Substitutions in a minibinder against a DUF3783 domain-containing protein

The target is a DUF3783 domain-containing protein from Lachnospiraceae.

Target sequence: MKETVLVFNLTDKAMKLKLEQTLFPYHVRLKKVLLSDYNKTLGTILGLSEEEDSKPEPYAGGELDSPMLIFAGIADNKLNLMLQGLRNAKVTIAHKAILTPTNIGWTPLACFEELNREHEALHQNK

Starting binder sequence: MIFRLYGLTIRIERRRGYYIVTIYDERGRRLRRYRYRLRRSGSYEFRFRAPNGVEVVVRFRRNRPPVVGFRANDNDDYVYYPAEPR

Co-folded model of the target and the binder:
């Protein structure tokens, strides 16, 4: 699998530039996911699964409430350095997750809702 | 189930009636072992701070796989790692 960072709903131009500049040396694919593709699973967006035989309806829902990053197929040591670089560059994105067999079959919205539930749980009960 | 980030390795094993969480450092030394008894209700979070400052959280949820969160320090955002086995 090609090492990829899926980028969702990152519209702030300064933050987008910092993300791109920080990750450039690591030679990973930055895939900016179109809103119209939110009807697909993460695996399909990554090209890891065959698209369904029938065309799904285009996504007609709203955008995520904030940016989200999904890290796919990136070696442990490289990912550690990438994340350190993002911290040092002040790229502050609260919803970040690693691709696993569990979330590869989720849509972007389902994934974001799961991350938001975990974010709220970890920040309200403490 | 194996989760690696920030120099830590987290193993989560499901047994009959329990999850076992084991945390190793980069050299393979065991830093922590924790047993969580499966319950019919509620959720529970296990938190561990490694010597290198990294925080690990494992959230056990009813009827869903656990999720692991990593952050490098108290001022960092979590990176989430959903568990694979159901």
């Amino acid at each position: 699998m090609k090492e990829t960072v899926l980028v969702f709903n990152l519209t702030d131009k300064a933050m987008k530039l910092k993300l791109e500049q920080t990750l450039f040396p690591y030679h990973v694919r930055l895939k900016k996911v179109l809103l119209s593709d939110y009807n697909k699973t993460l695996g399909t967006i990554l090209g890891l699964s065959e698209e369904e035989d029938s065309k799904p309806e285009p996504y007609a829902g709203g955008e995520l409430d904030s940016p989200m990053l999904i890290f796919a197929g990136i070696a442990d040591n490289k990912l550690n350095l990438m994340l350190q670089g993002l911290r040092n560059a002040k790229v502050t994105i609260a919803h970040k997750a690693i691709l696993t067999p569990t979330n590869i079959g989720w849509t972007p919205l389902a994934c974001f809702e799961e991350l938001n539930r975990e974010h709220e749980a970890l920040h309200q009960n403490k | 189930m194996i989760f690696r980030l920030y120099g830590l390795t987290i193993r989560i094993e499901r047994r009959r009636g329990y999850y076992i969480v084991t945390i190793y450092d980069e050299r393979g030394r065991r830093l922590r072992r924790y047993r969580y008894r499966l319950r019919r209700s509620g959720s529970y979070e296990f938190r561990f701070r490694a010597p290198n400052g990294v925080e690990v959280v494992v959230r056990f949820r009813r009827n869903r796989p656990p999720v692991v969160g990593f952050r490098a320090n108290d001022n960092d955002d979590y990176v989430y790692y959903p568990a694979e086995p159901r």

Every structure and outcome here is a computed view of the interface, not a laboratory measurement.

1. The first mutant carries R39D, which reverses the charge of a binder loop residue that has no lasting contact with the target. With this substitution, predicted affinity holds. The aspartate also stays clear of the target, which probably explains why the charge matters so little. The starting design remains the current lead.

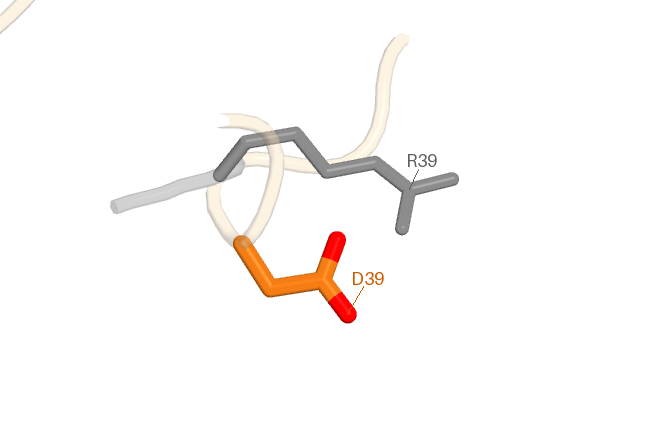
R39D, with the old side chain gray and the new one orange; target residues, blue in close-ups, are too distant to appear here. These views use one predicted model apiece and draw its polar contacts as dashes; only those that persist from model to model count as bonds in the text.

2. P82N replaces a proline in binder strand 8 that rests against target T102 and forms a backbone hydrogen bond to T100. With it introduced, modelled affinity rises. The asparagine keeps these contacts, reaches target W106 and hydrogen-bonds to E114, although binder Y81 loses touch with target T100. The gain plausibly comes from a side chain that extends farther than the proline ring can. This mutant becomes the current lead.

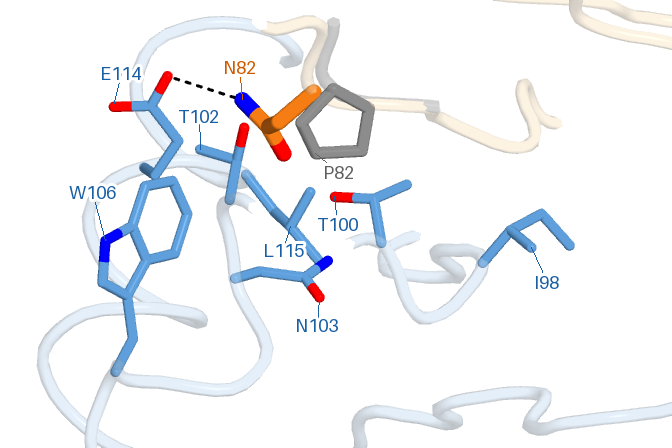
P82N beside target T100, T102, W106 and E114.

3. L5G+V79P alters binder L5 in strand 1, which lies against target L79 and L83, and binder V79 in strand 8, which meets target L83, K96 and I98. The predicted effect is a far looser hold on the target. No reliable bound arrangement emerges, so new contacts cannot be described. Glycine removes a hydrophobic side chain and proline may distort the strand; either could be responsible. Neither is kept.

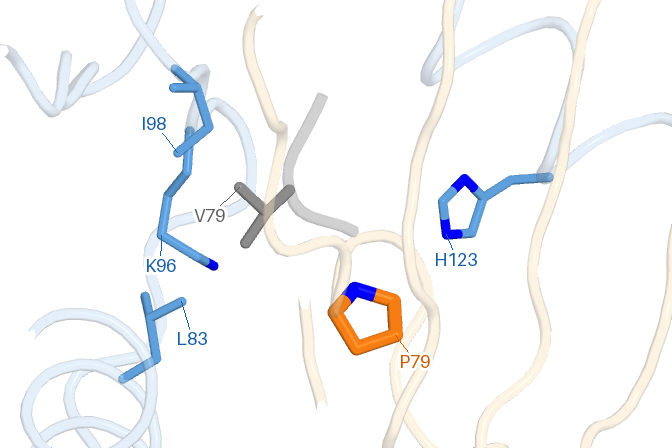
V79P, overlaid on the earlier design's pose, with target L83, K96, I98 and H123.

4. Y34F+V57I+N73D+N82A changes binder Y34, away from the interface; V57, against target L122; N73, grazing target R87; and N82, hydrogen-bonded to target E114. Compared with the current lead, the mutant is predicted to have much lower affinity. Binder I57 still meets target L122, while F34 and D73 make no lasting contact. Binder A82 stays against target T102 and W106 but lacks the E114 bond, and binder R47 and R59 both let go of target L122. These losses may explain the decline, though no single substitution can be blamed. The set is discarded.

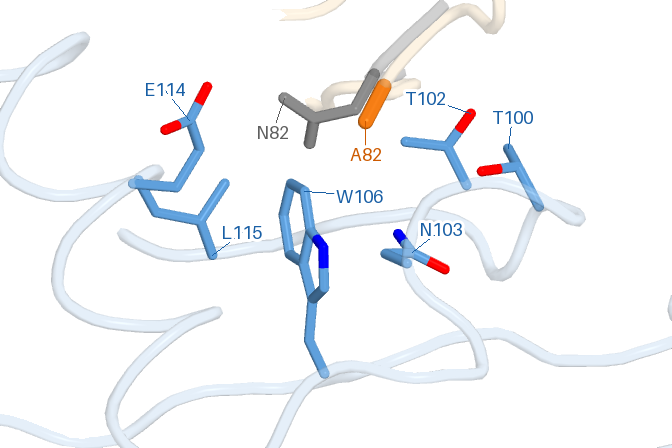
N82A with target T100, T102, W106 and E114.

5. R47E replaces an arginine in binder strand 5 that hydrogen-bonds to the backbone of target L122 and lies against the similarly charged K126. As a result, computed affinity decreases sharply. The glutamate finds no steady partner, even in that lysine, and binder R59, Y78 and N82 lose their respective contacts with target L122, H123 and E114. Glutamate cannot donate a hydrogen bond to a backbone carbonyl, and that bond seems to matter more than relief of the repulsion. R47 stays.

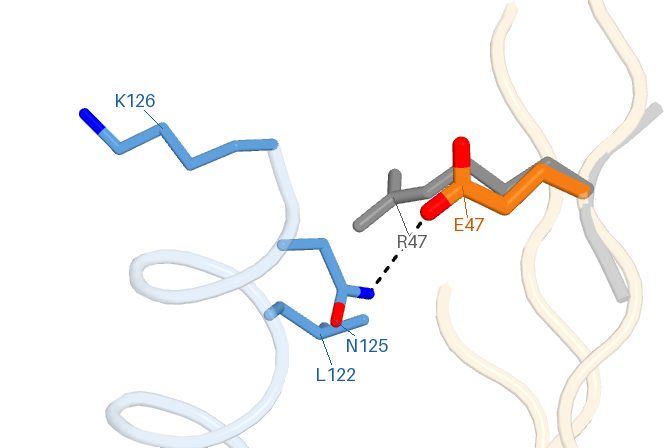
R47E near target L122, N125 and K126.

6. Y81F removes the hydroxyl from a tyrosine in binder strand 8 that leans on target I98. With phenylalanine in place, predicted affinity holds steady. The ring still meets I98, and binder P85 now touches target T102. The hydroxyl appears dispensable at this hydrophobic contact, but the current lead is unchanged.

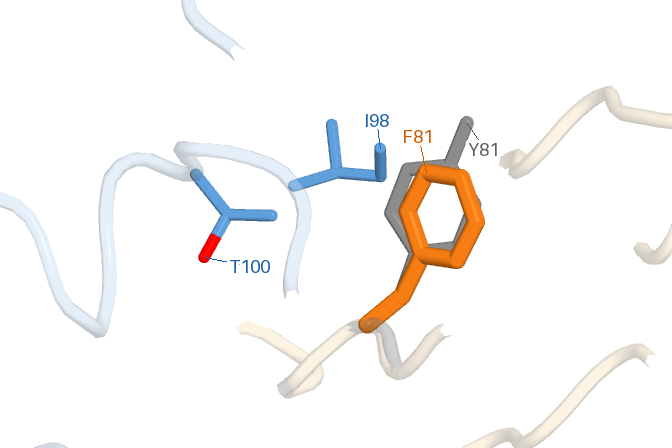
Y81F beside target I98 and T100.

7. E45I+R64F+V79L+A83Y alters binder E45, which grazes target A121 and L122; R64, salt-bridged to target E114; V79, among target L83, K96 and I98; and A83, whose backbone bonds to target T102. The modelled hold on the target is much looser. Binder I45 meets target A121, but F64 and Y83 have no steady partners. Binder L79 gains target F71 and A97 while leaving L83, which binder L5 also releases. Lost polar anchors and a rearranged hydrophobic cluster are likely contributors, and the mutant is set aside.

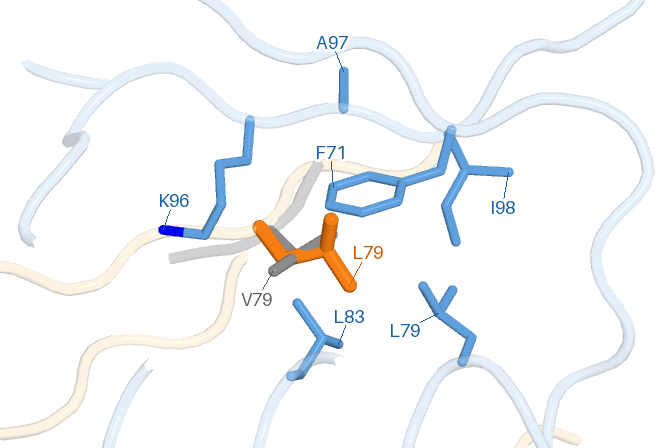
Binder V79L among target F71, L79, L83, K96, A97 and I98.

8. F46W+G69A+D77N+N82F changes binder strand residues F46 and G69, neither in steady contact with the target; loop residue D77, against target A94; and N82, bonded to target E114. Relative to the current lead, the combination is predicted to enhance affinity. Binder F82 keeps the backbone bond to target T100 and nestles among T102, W106, E114, L115 and E118. Binder N77 adds target I93, A69 brushes target L122, and W46 stays off the interface. The phenyl ring plausibly suits a pocket lined by tryptophan, leucine and the nonpolar stems of glutamates, although this mutant cannot separate its share. All four substitutions pass into the current lead.

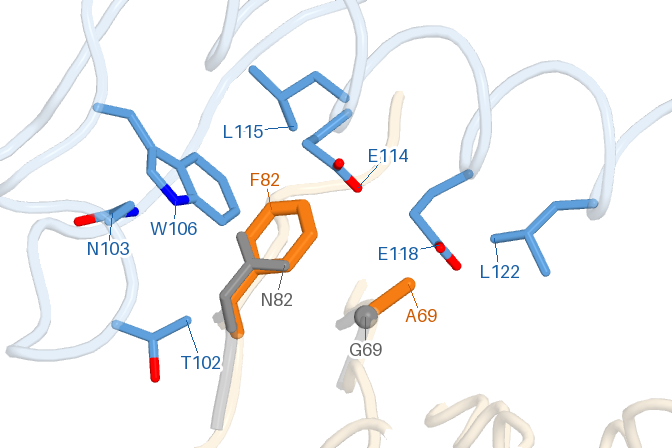
N82F and G69A with target T102, W106, E114, L115, E118 and L122.

9. N77H+Y78Q replaces neighbours in a binder loop: N77, against target I93 and A94, and Y78, against target L122 and H123. As a result of the pair, predicted affinity decreases. The histidine shifts to target R87 and T92, while the glutamine leaves H123 and hydrogen-bonds to target A94, K96 and H119. Target R87 loses its hydrogen bond with binder Y6 and its salt bridge with binder D76. The new polar bonds apparently fail to repay these losses, and the pair is dropped.

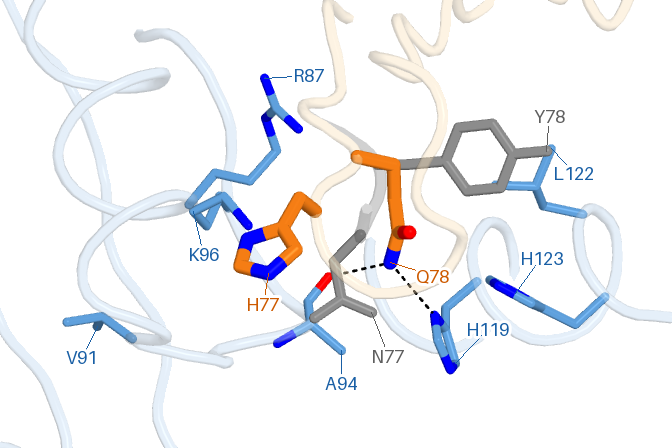
N77H and Y78Q with target R87, A94, K96, H119, L122 and H123.

10. R64I+Y78I exchanges the binder arginine paired with target E114 and the binder tyrosine lying on target L122 and H123. With both isoleucines introduced, computed affinity falls steeply. Binder I64 has no lasting contact. Binder I78 keeps target L122 and gains a backbone bond to K96 but misses H123, and target R87 again parts from binder Y6 and D76. This recurrence suggests that the tyrosine helps position its loop, though the missing E114 salt bridge may also count. The current lead stands.

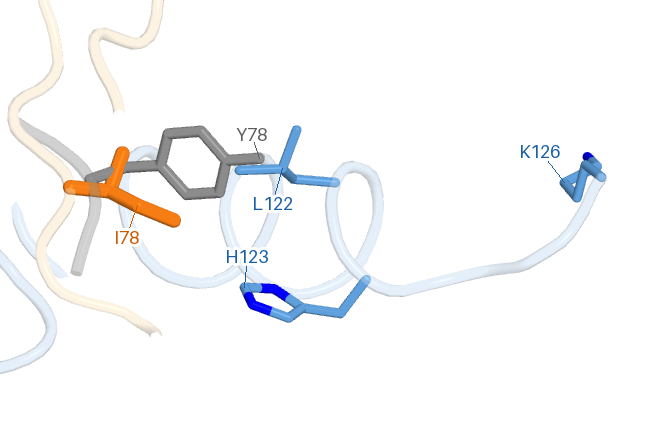
Y78I near target L122, H123 and K126.

11. F82P restores the original proline in place of the binder ring seated among target T102, W106, E114, L115 and E118. The expected effect is a looser hold on the target. Proline keeps the backbone bond to target T100 but rests only against T102 and N103. Because this substitution comes alone, it supports the inference that filling the pocket is valuable. F82 is retained.

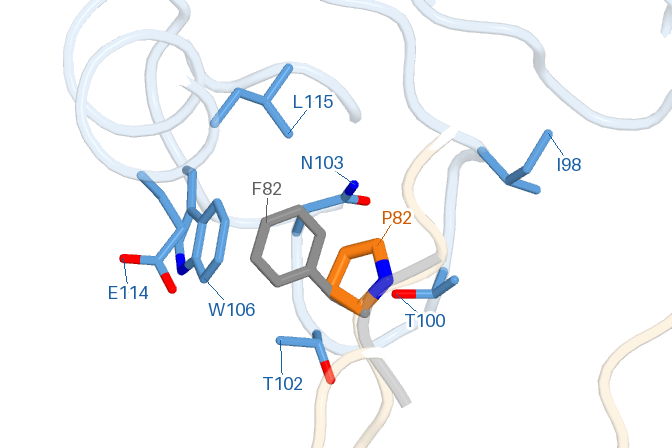
F82P with target T100, T102, N103, W106, E114 and L115.

12. Y6D+E45R+R59I+V79R alters binder Y6, which touches target L83 and bonds to R87; E45, at the fringe near target L122; R59, salt-bridged to target E118; and V79, against target L83, K96 and I98. Compared with the current lead, these changes are predicted to reduce affinity greatly. Binder R45 takes over the bridge to target E118, which I59 merely touches and R61 no longer pairs with. Binder D6 has only a backbone bond to target N80, R79 misses target I98, and L5 leaves target L79 and L83. Charges placed at a hydrophobic patch are a plausible cause, though not an isolated one. Nothing is carried forward.

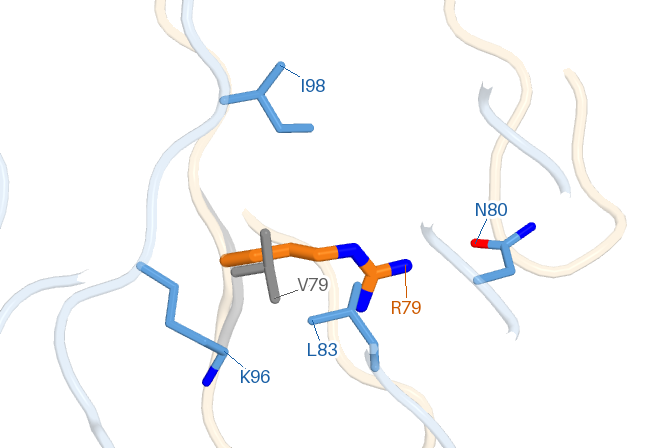
V79R beside target N80, L83, K96 and I98.

13. F3Y+N75D changes binder residues in strand 1 and a loop, neither in steady contact with the target. As a result of these substitutions, predicted affinity increases. The new residues make no lasting contact either, while binder Y80 and Y81 lose touch with target H119 and T100, respectively. The contacts do not explain the gain. This mutant becomes the current lead.

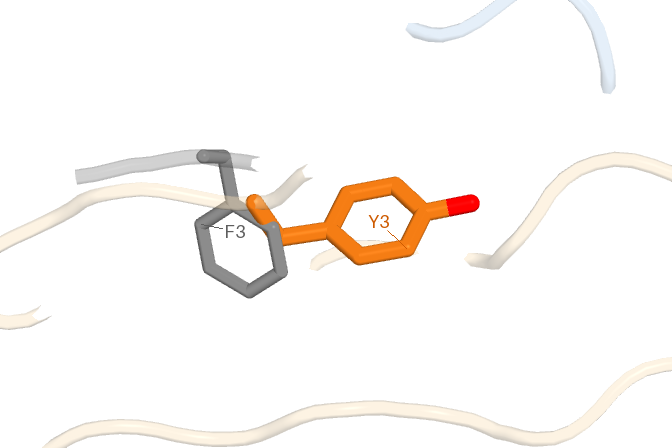
F3Y, with no target residue near enough to be drawn.

14. L5P+F82E replaces the binder leucine lying on target L79 and L83 and the binder phenylalanine in the pocket beside target W106. With the pair introduced, modelled affinity falls sharply. The proline only grazes target N80, although binder Y3 now reaches target D76 and I98. The glutamate keeps target T100, T102 and W106, but loses L115 and E118 and sits near the negative charge of E114. Lost hydrophobic contact and repulsion probably both contribute. Neither substitution is adopted.

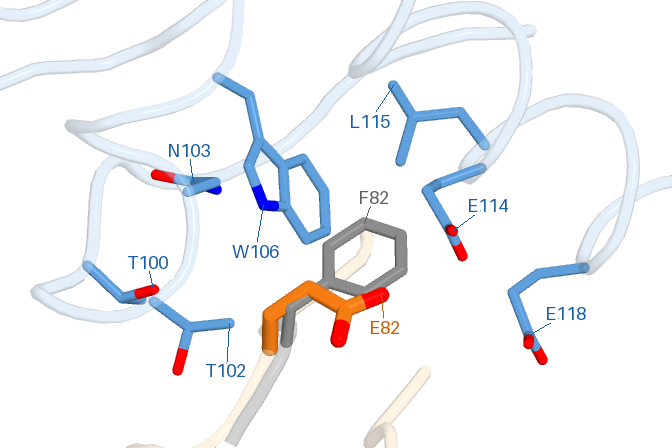
F82E among target T102, W106, E114, L115 and E118.

15. E45D+R59F+R61H+A83R changes binder E45, now against target L122; R59, paired with target E118; R61, paired with target E114 and E118; and A83, backbone-bonded to target T102. The computed hold on the target is far looser. Binder F59 lies against target E118 and L122, and H61 hydrogen-bonds to target E118, but neither forms a salt bridge. Binder D45 and R83 only skim the target. Removing positive charge opposite an acidic helix face is a likely cost, inseparable here from the other changes. The mutant is discarded.

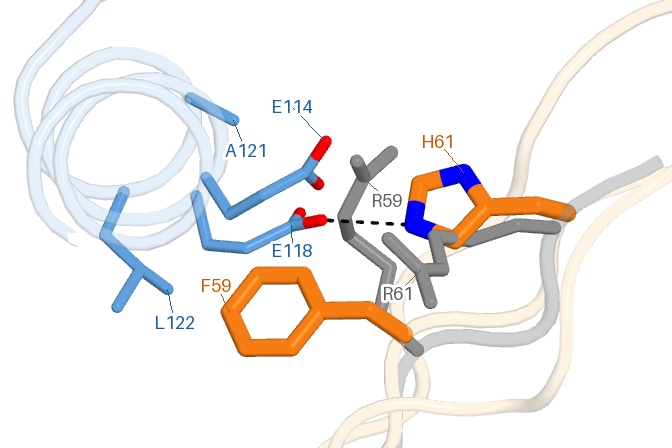
R59F and R61H facing target E114, E118, A121 and L122.

16. E45A shortens the glutamate in binder strand 5 that rests on target L122. Compared with the current lead, the substitution is predicted to preserve affinity. Alanine only brushes the leucine, suggesting that this peripheral contact contributes little. The current lead keeps E45.

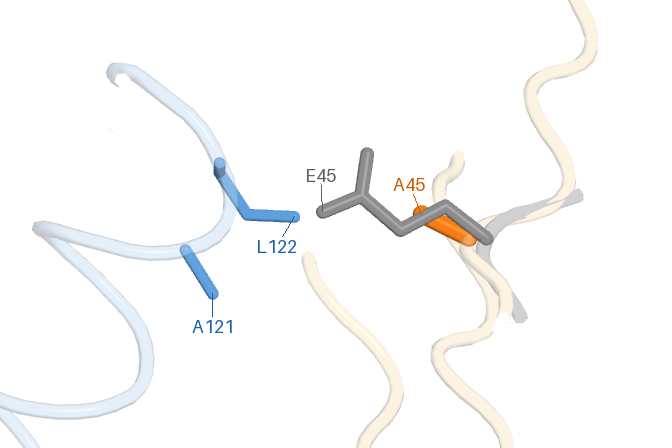
E45A beside target A121 and L122.

17. Y6F removes the hydroxyl from a binder loop tyrosine that lies against target L83 and bonds through its backbone to N80. As a result, predicted affinity decreases. Phenylalanine touches both target residues but lacks the backbone bond, while binder Y3 and Y81 gain contact with target I98 and T100, respectively. A shift of the loop may be responsible, although the contacts do not show why losing the hydroxyl would cause one. Y6 is retained.

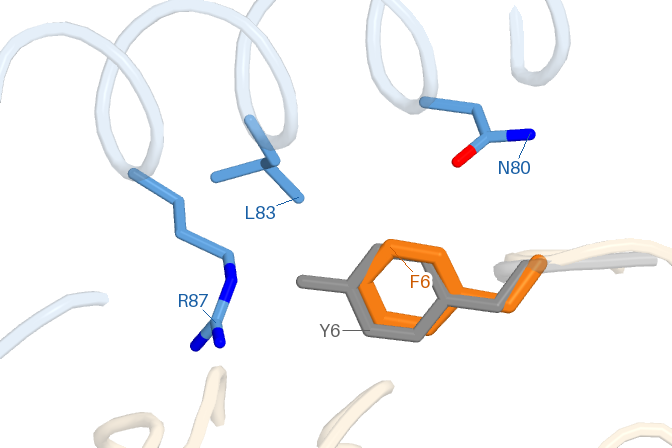
Y6F with target N80, L83 and R87.

The best design overall is mutant 13, which differs from the start by F3Y+F46W+G69A+N75D+D77N+P82F. Its interface is modelled with confidence, and it is predicted to bind far better than the starting design.

Final binder sequence: MIYRLYGLTIRIERRRGYYIVTIYDERGRRLRRYRYRLRRSGSYEWRFRAPNGVEVVVRFRRNRPPVVAFRANDDDNYVYYFAEPR

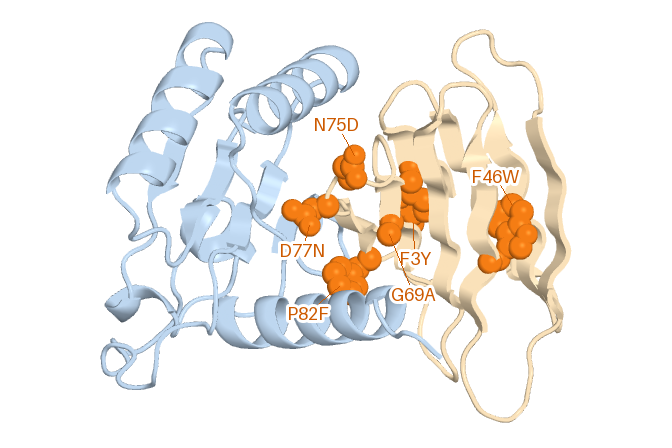
The final complex, with the target pale blue, the binder pale orange and the side chains that differ from the start as orange spheres.

The predictions favor a binder whose strand 8 pairs with the target's strand, with backbone hydrogen bonds from binder Y80 to target K96 and I98, continued by binder positions 82 and 83 to target T100 and T102. At binder position 82, asparagine and phenylalanine each outperform proline, and the aromatic ring fills more of the pocket by target W106 and L115. The favored designs also keep aliphatic side chains at binder positions 5 and 79 and tyrosine at 6, gathered around target L83, with tyrosines at 78 and 80 against target L122.

Around this core, the predictions favor arginines at binder positions 59, 61 and 64 opposite target E114 and E118, arginine at 47 for the backbone of target L122, and aspartate at 76 for target R87. Among these charged positions, only 47 is tested alone. Binder positions 39, 45 and 81 tolerate the single substitutions tried. Changes to avoid are charge reversal at 47, proline at 82 and phenylalanine at 6. On the less direct evidence of combined substitutions, the predictions also disfavor glycine, proline or charge in the hydrophobic cluster, an acid at 82, and loss of Y78 or of the salt-bridging arginines.